# Tuning a helical minibinder against a FadR family regulator

A phenylalanine on one of the target's helices lay at the heart of this site, with other hydrophobic side chains on one side and acidic ones on the other. The target was a FadR family transcriptional regulator from Flavobacteriaceae, possibly a single domain of it. All structures and binding effects described here were computed, and none was measured.

Target sequence: MKPVRIKDNIEVHNLVISKIRDYIELRNLAPGDKLPSLRSLCDTLQVSRRNVDEAIQKLEQYGLIKSVPQAGIFINTGRVLFMAIINGILSLGEDDFLSVVESRLMLENKAVFLAATRRTDEDLVEMEDILDRYKSKILSKEDALQEDLLFHLAIAKASKNTTIYAMMLQIMPKIIGIFEKTRVRDEEGFNYEVNKHDNIFNAIKNKDAEQAIKAMEFHFELLIEFCNDFKQRVV

Starting binder: GLEEVHRRLEAIYDRDAGEDIEAIVEFLLDNSATPESLAFARSLFARSPDLAKGWQQYQAFLDAFYAARARRRR

Co-folded model of the target and the binder:
Amino acid sequence: MKPVRIKDNIEVHNLVISKIRDYIELRNLAPGDKLPSLRSLCDTLQVSRRNVDEAIQKLEQYGLIKSVPQAGIFINTGRVLFMAIINGILSLGEDDFLSVVESRLMLENKAVFLAATRRTDEDLVEMEDILDRYKSKILSKEDALQEDLLFHLAIAKASKNTTIYAMMLQIMPKIIGIFEKTRVRDEEGFNYEVNKHDNIFNAIKNKDAEQAIKAMEFHFELLIEFCNDFKQRVV
Amino acid sequence: GLEEVHRRLEAIYDRDAGEDIEAIVEFLLDNSATPESLAFARSLFARSPDLAKGWQQYQAFLDAFYAARARRRR
Repeated sequence: MKPVRIKDNIEVHNLVISKIRDYIELRNLAPGDKLPSLRSLCDTLQVSRRNVDEAIQKLEQYGLIKSVPQAGIFINTGRVLFMAIINGILSLGEDDFLSVVESRLMLENKAVFLAATRRTDEDLVEMEDILDRYKSKILSKEDALQEDLLFHLAIAKASKNTTIYAMMLQIMPKIIGIFEKTRVRDEEGFNYEVNKHDNIFNAIKNKDAEQAIKAMEFHFELLIEFCNDFKQRVV
Repeated sequence: GLEEVHRRLEAIYDRDAGEDIEAIVEFLLDNSATPESLAFARSLFARSPDLAKGWQQYQAFLDAFYAARARRRR
């Protein structure tokens, strides 16, 4: 029995995503507008149902669209932010790991500082809601990668710097591409990761910008250590 | 000694390019899991020619290590 190769799906997957982007652009679709059914998309775009399903799932994972049972699929993000995220997805594989990490650290450290000084009470409600969903998924042994990324995006939004937020939206698909696997943690791993997120949230809630930077740097400590170990080897 | 622990960790890692995370964890825990040996084991995953995969292995290693250590303490 021969194993089936699935590598070809990545190129077809990106082609489907670019066709959906072009459809949205051509029709000038906006948040709240409805996408055609999956069947109609298959017919219009001339692609398989499986490839459309996978593309829709990925777009929903990034928050670009929302599937509402029995009602359809709707645009969830404005065009500027939609295009930033899509261009990030379509450029996957063009950046190296270290470049993505360095950019992430620079943007997120500045974003968390600004969020601590600029956040509104509404921003805190959004962040807390995301953290509650994150904890729920971890306890249910479900993939919480989306909620983790949404928390970082909510911080960037709370920075009230729309350019930083747009840059974060563009870089997030590259981060997801690096960390594609579900992370399931035991009870001790759960408490450790939750504490890191809670420390960042509490610093922002308390408007303590210096503590917010320290909490974010601690959150990234393992990633920083990993990158330093690589740099030491290359010498 | 420490040099022998490092050599054994490298041998386990080299066997399958770090795919057997459990073997590395069990070896560390059987050999005192000092801060120095843990740091060395962590650094092995940065040797991956695919840094994204190496990073995924690094995280899986840490999760598995702390979970296994907690079980042994209880």

The 74-residue binder engaged the site through helices 3 and 4. Its A46, L51, W55 and Y58 surrounded that phenylalanine, the target's F226, while its R42 and D63 formed salt bridges with target E225 and R185. Below, residues numbered above 74 always belong to the target. Each variant was compared with the incumbent, the best design up to that point.

## R42P + F45M + Q59M

R42P + F45M + Q59M was strongly disfavored by the calculation. In helix 3, R42 had paired with target E225 and F45 had grazed F226, while Q59 in helix 4 had brushed F179 and R183. The variant had no reliable bound structure. Proline removes the charge and can distort a helix, making it a plausible but unproven culprit.

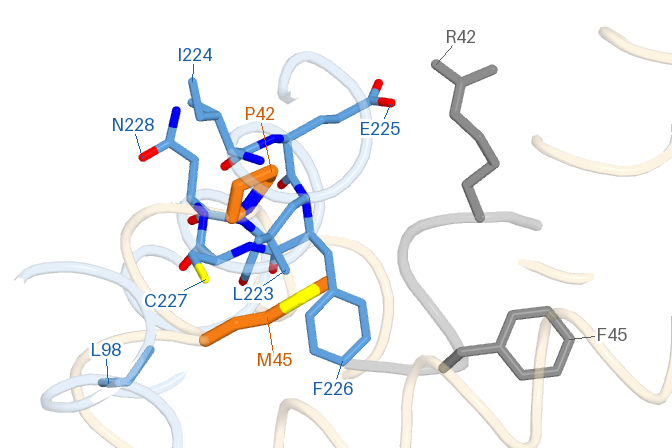
R42P and F45M are overlaid on the earlier pose near target E225, F226 and D229, with old side chains gray, new ones orange and target residues blue. Throughout, dashed lines are the polar contacts of just the one model drawn; a bond that most other predictions lack is treated as absent in the text.

## L62F

The predicted effect of L62F was strongly negative. L62, in helix 4, had rested against target L222, and with phenylalanine the model could not place the binder convincingly. A broad, rigid ring may not have fitted the space that leucine occupied.

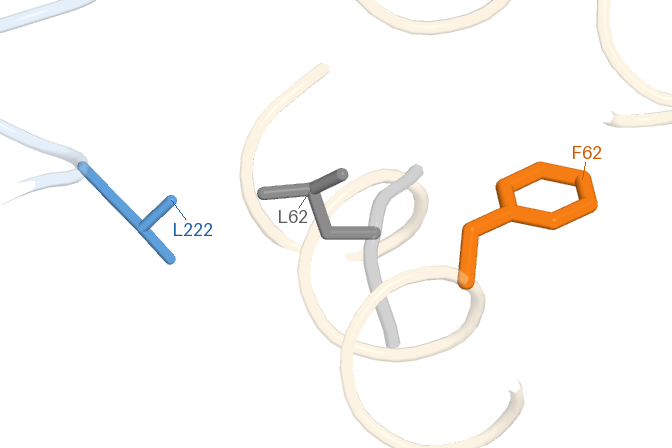
L62F is superimposed on the earlier pose beside target L222.

## Q59F

Q59F made the binder much less likely to bind, by the model. The glutamine had only skimmed target F179 and R183, yet the variant lacked a dependable pose. Both hydrophobic replacements here appeared in poor variants, hinting at a preference for polarity, although methionine was never tested alone.

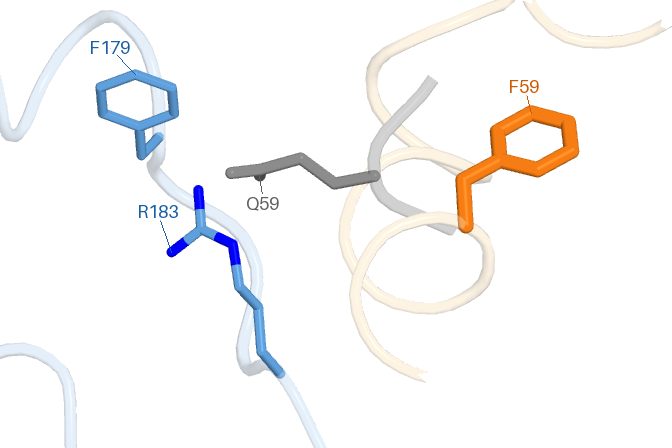
Q59F is shown on the earlier pose with target F179 and R183.

## D63N

D63N was favored by the calculation and became the incumbent. The helix 4 aspartate's salt bridge to target R185 dwindled to a slight touch, and Y58 lost its hydrogen bond to E225. However, R42 gained packing on F226 and a salt bridge to D229, and S43 gained a backbone hydrogen bond to D229. Removing the charge may have let the binder settle better around helix 3.

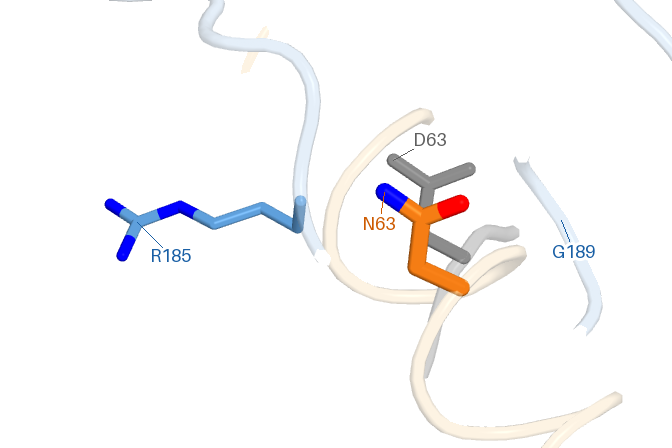
D63N appears with target R185 and G189.

## A67K

A67K left the prediction essentially unchanged and was not kept. Alanine, further along helix 4, had made no lasting target contact, and lysine only just reached D186. The charges were complementary, but no salt bridge formed.

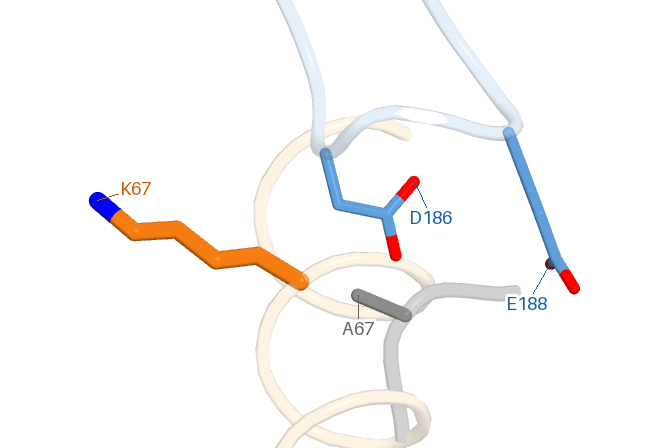
A67K is drawn near target D186 and E188.

## R47S

The R47S variant was inferior by the score. In helix 3, R47 had packed against target R233 and made a backbone hydrogen bond with it. Serine hardly reached that residue, and the S43 bond to D229 also vanished. Arginine's length apparently outweighed the drawback of neighboring positive charges.

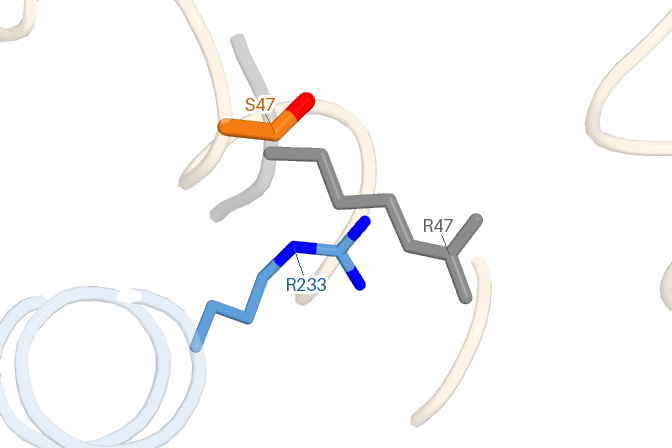
R47S is shown beside target R233.

## G54I

The calculation heavily disfavored G54I. G54, in helix 4, had lain just within reach of target F226, and isoleucine left the complex without a credible pose. Glycine probably provided clearance for the target's ring, which a branched side chain would take away.

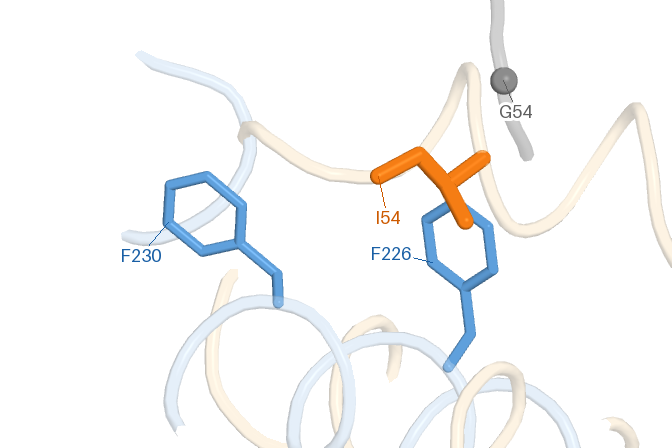
G54I is laid onto the earlier pose near target F226 and F230.

## E3A + L51P + A67K

E3A + L51P + A67K had a positive predicted effect, and all three substitutions entered the incumbent. Position 3, in helix 1, made no steady target contact either way. P51 retained leucine's packing on target F97 and F230 but gave up F226, and K67 grazed E188. Proline often suits the first turn of a helix and may have steadied the start of helix 4. A67K alone had been neutral, but the gain could not be assigned to any one change.

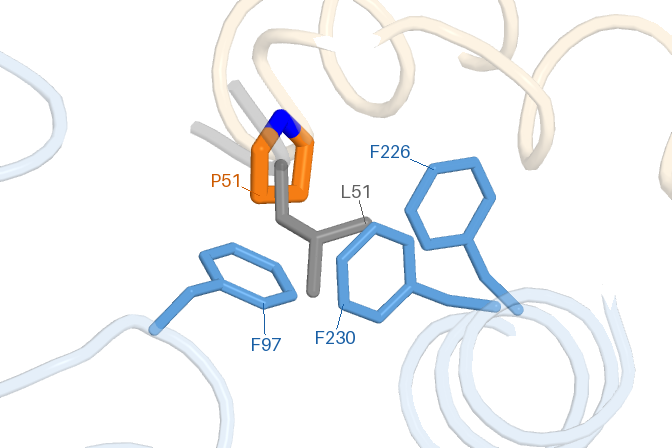
L51P is pictured with target F97, F226 and F230.

## R42K + P51L + K67N

R42K + P51L + K67N was far inferior by the score. Lysine preserved the salt bridges to target E225 and D229 but no longer packed on E225. L51 reached F97, L98, F226 and F230, while N67 traded a faint contact with E188 for packing on R185. F45 and R47 also gained contacts, although S43 lost its bond to D229. These changes did not explain so large a drop, and a fuller interface was no guarantee of a better prediction.

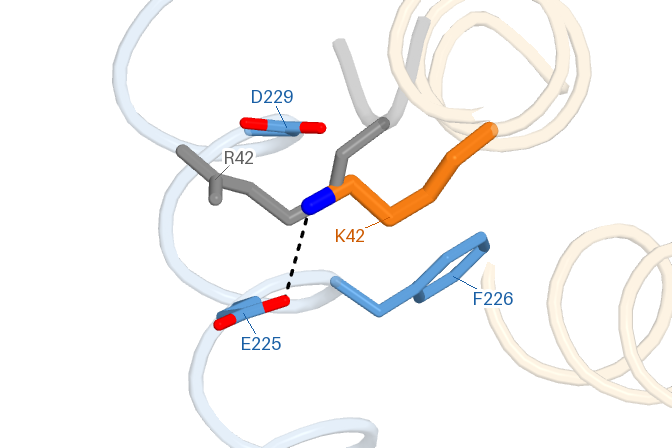
R42K is displayed among target E225, F226 and D229.

## A52Q

By the model, A52Q was about as likely to bind as the incumbent, which stayed. Alanine in helix 4 had lightly touched target F97, I178 and T182. Glutamine packed on F97 and I178 and hydrogen-bonded to the G177 backbone. The cost of immobilizing a flexible side chain may have offset those contacts.

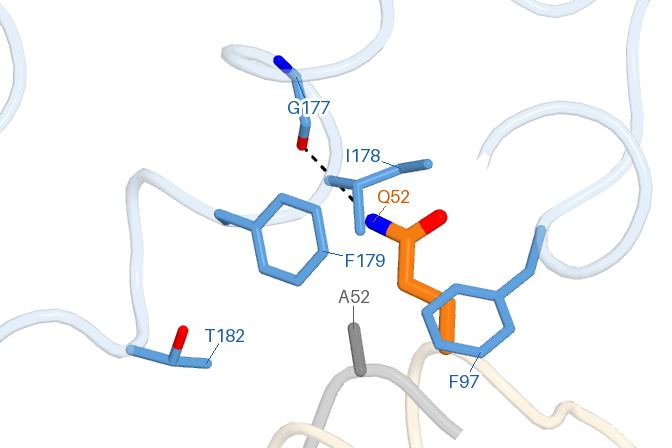
A52Q is shown with target F97, G177, I178, F179 and T182.

## R42L + A46S + D50M

For R42L + A46S + D50M, the predicted effect was sharply negative. No trustworthy pose emerged. Leucine could not replace R42's salt bridges to target E225 and D229, and serine put a hydroxyl where A46 had nestled against F226, D229 and F230. Either could have hurt, as could changing loop residue D50, despite its lack of steady target contacts.

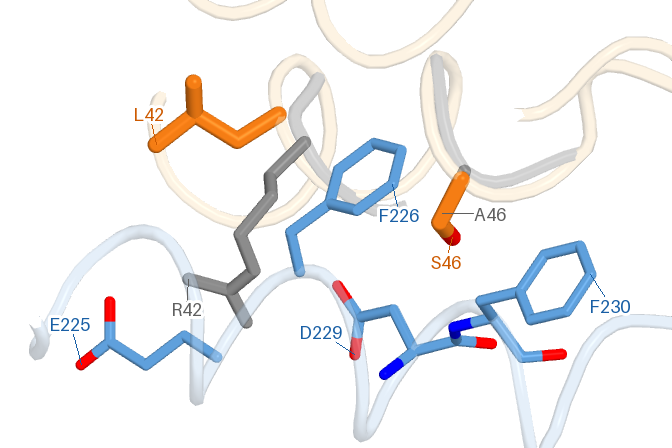
R42L and A46S are overlaid on the earlier pose beside target E225, F226, D229 and F230.

## P51Y

P51Y was much less likely to bind, by the model. Proline had sat against target F97 and F230, whereas tyrosine gave no well-defined binding mode. Since both leucine and proline had been accommodated, the larger, hydroxyl-bearing ring was probably too much for this space.

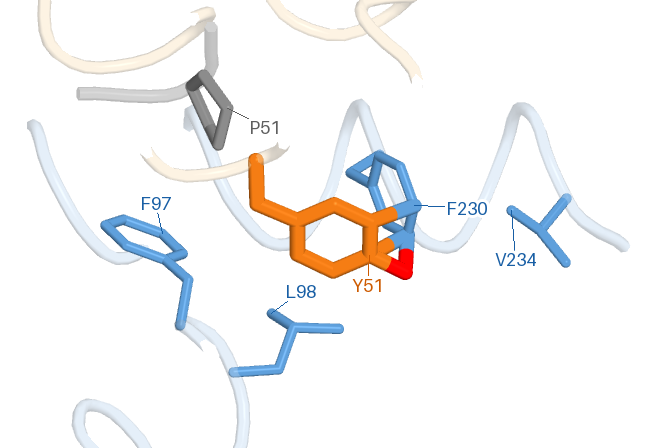
P51Y appears near target F97, L98, F230 and V234.

## A52V

The calculation was indifferent to A52V, so alanine remained. Valine turned light contacts with target F97 and I178 into firmer packing. Together with A52Q, this suggested a tolerant position where extra contact bought little.

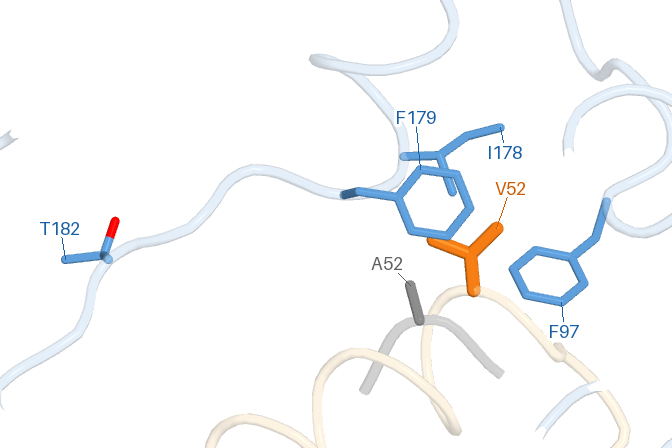
A52V is drawn with target F97, I178, F179 and T182.

## S43A + G54D + K67A

S43A + G54D + K67A was strongly disfavored by the calculation. S43 had packed on and hydrogen-bonded to target D229, while G54 had grazed F226 and K67 had grazed E188. The variant could not be placed with confidence. A charged side chain crowding F226 was the likeliest cause, consistent with G54I, but it was not isolated.

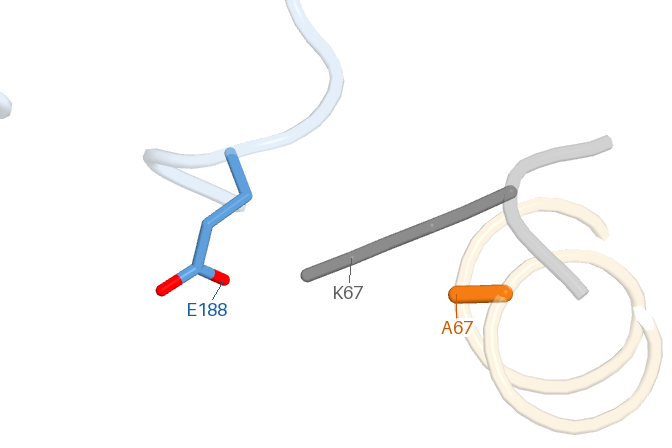
K67A is superimposed on the earlier pose near target E188.

## F45L

F45L had a negative predicted effect. Both side chains made only marginal contact with target F226. Nearby, however, R42 lost its packing on E225 and F226 and S43 lost its bond to D229, although Y58 gained one to D229. F45 may have served mainly to hold helix 3 in position.

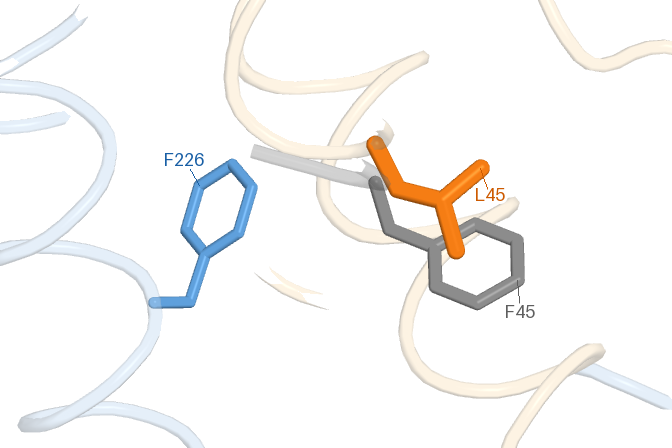
F45L is shown next to target F226.

## S48E

S48E was superior by the score and became the incumbent. In the loop between helices 3 and 4, serine and glutamate alike scarcely touched target F230. The gains lay elsewhere: W55 packed on T182, Q59 hydrogen-bonded to Y192, and N63 packed on V184. The effect seemed indirect, perhaps a reseating of helix 4.

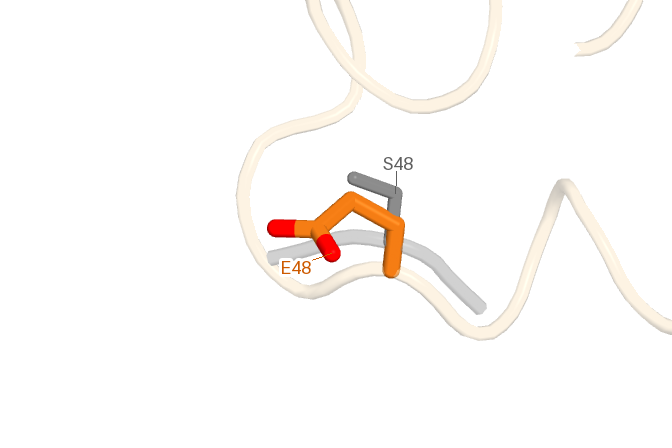
S48E is shown with no target residue close enough to be drawn.

## N63D

The reversion N63D was less likely to bind, by the model. Asparagine now packed on target V184, F190 and Y192 and hydrogen-bonded to the backbones of the last two. Aspartate merely brushed R183, G189 and F190, and the W55–T182, Q59–Y192 and K67–F190 contacts were lost. An amide can donate as well as accept hydrogen bonds, and it probably suited this acidic loop better than a carboxylate.

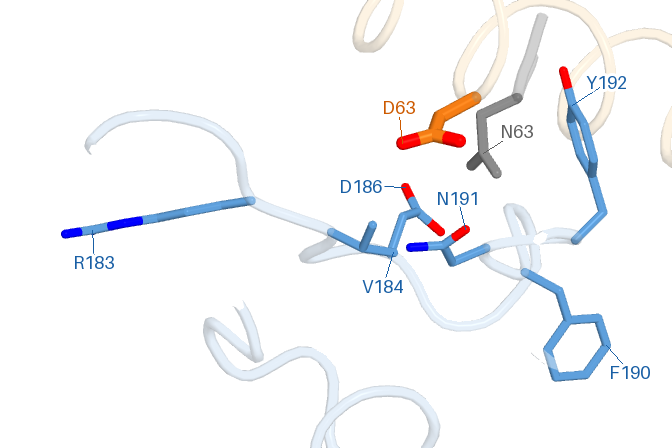
N63D is pictured with target V184, D186, F190, Y192 and their neighbors.

## S43H

S43H had no appreciable predicted effect and was not adopted. Histidine lost serine's backbone hydrogen bond to target D229, while Q59 switched its bond from Y192 to the T182 backbone. The S43 bond thus seemed dispensable, so its loss alone was unlikely to explain earlier declines.

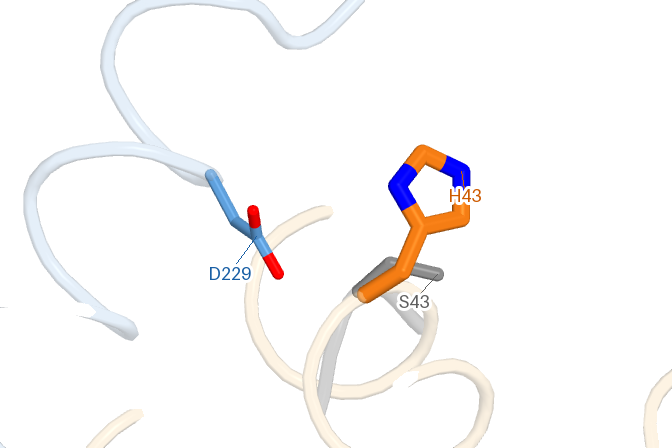
S43H is drawn beside target D229.

## The resulting design

The best design carried E3A + S48E + L51P + D63N + A67K. It was far superior to the start by the score, with a confidently predicted interface. In that complex, binder L62 and Y66 packed on target Y192, K67 formed salt bridges with D186 and E188, and R71 also paired with E188.

Final binder: GLAEVHRRLEAIYDRDAGEDIEAIVEFLLDNSATPESLAFARSLFAREPDPAKGWQQYQAFLNAFYKARARRRR

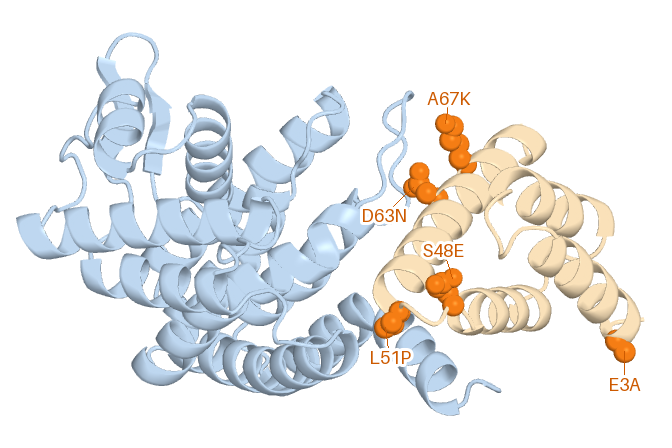
The whole final complex is shown with the target pale blue, the binder pale orange and side chains that differ from the start as orange spheres.

## What the target wanted

The predictions favored a closely fitted hydrophobic center. Binder W55, never varied, spanned target F97, F179, T182, L222, L223 and F226, flanked by small A46, compact P51 and aromatic Y58. On one side, R42 met acidic E225 and D229. Every variant replacing it fared badly, though always alongside other substitutions. On the other side, the target's loop was best matched by a neutral amide at 63, with polar Q59, aromatic Y66 and basic K67 and R71 around it.

The calculation also favored glycine at 54, phenylalanine at 45, arginine over serine at 47 and glutamate at 48, despite their modest final contacts. Positions 43 and 52 tolerated change without benefit. The predictions argued against bulk at 54, aromatic rings at 51, 59 or 62, and a negative charge at 63.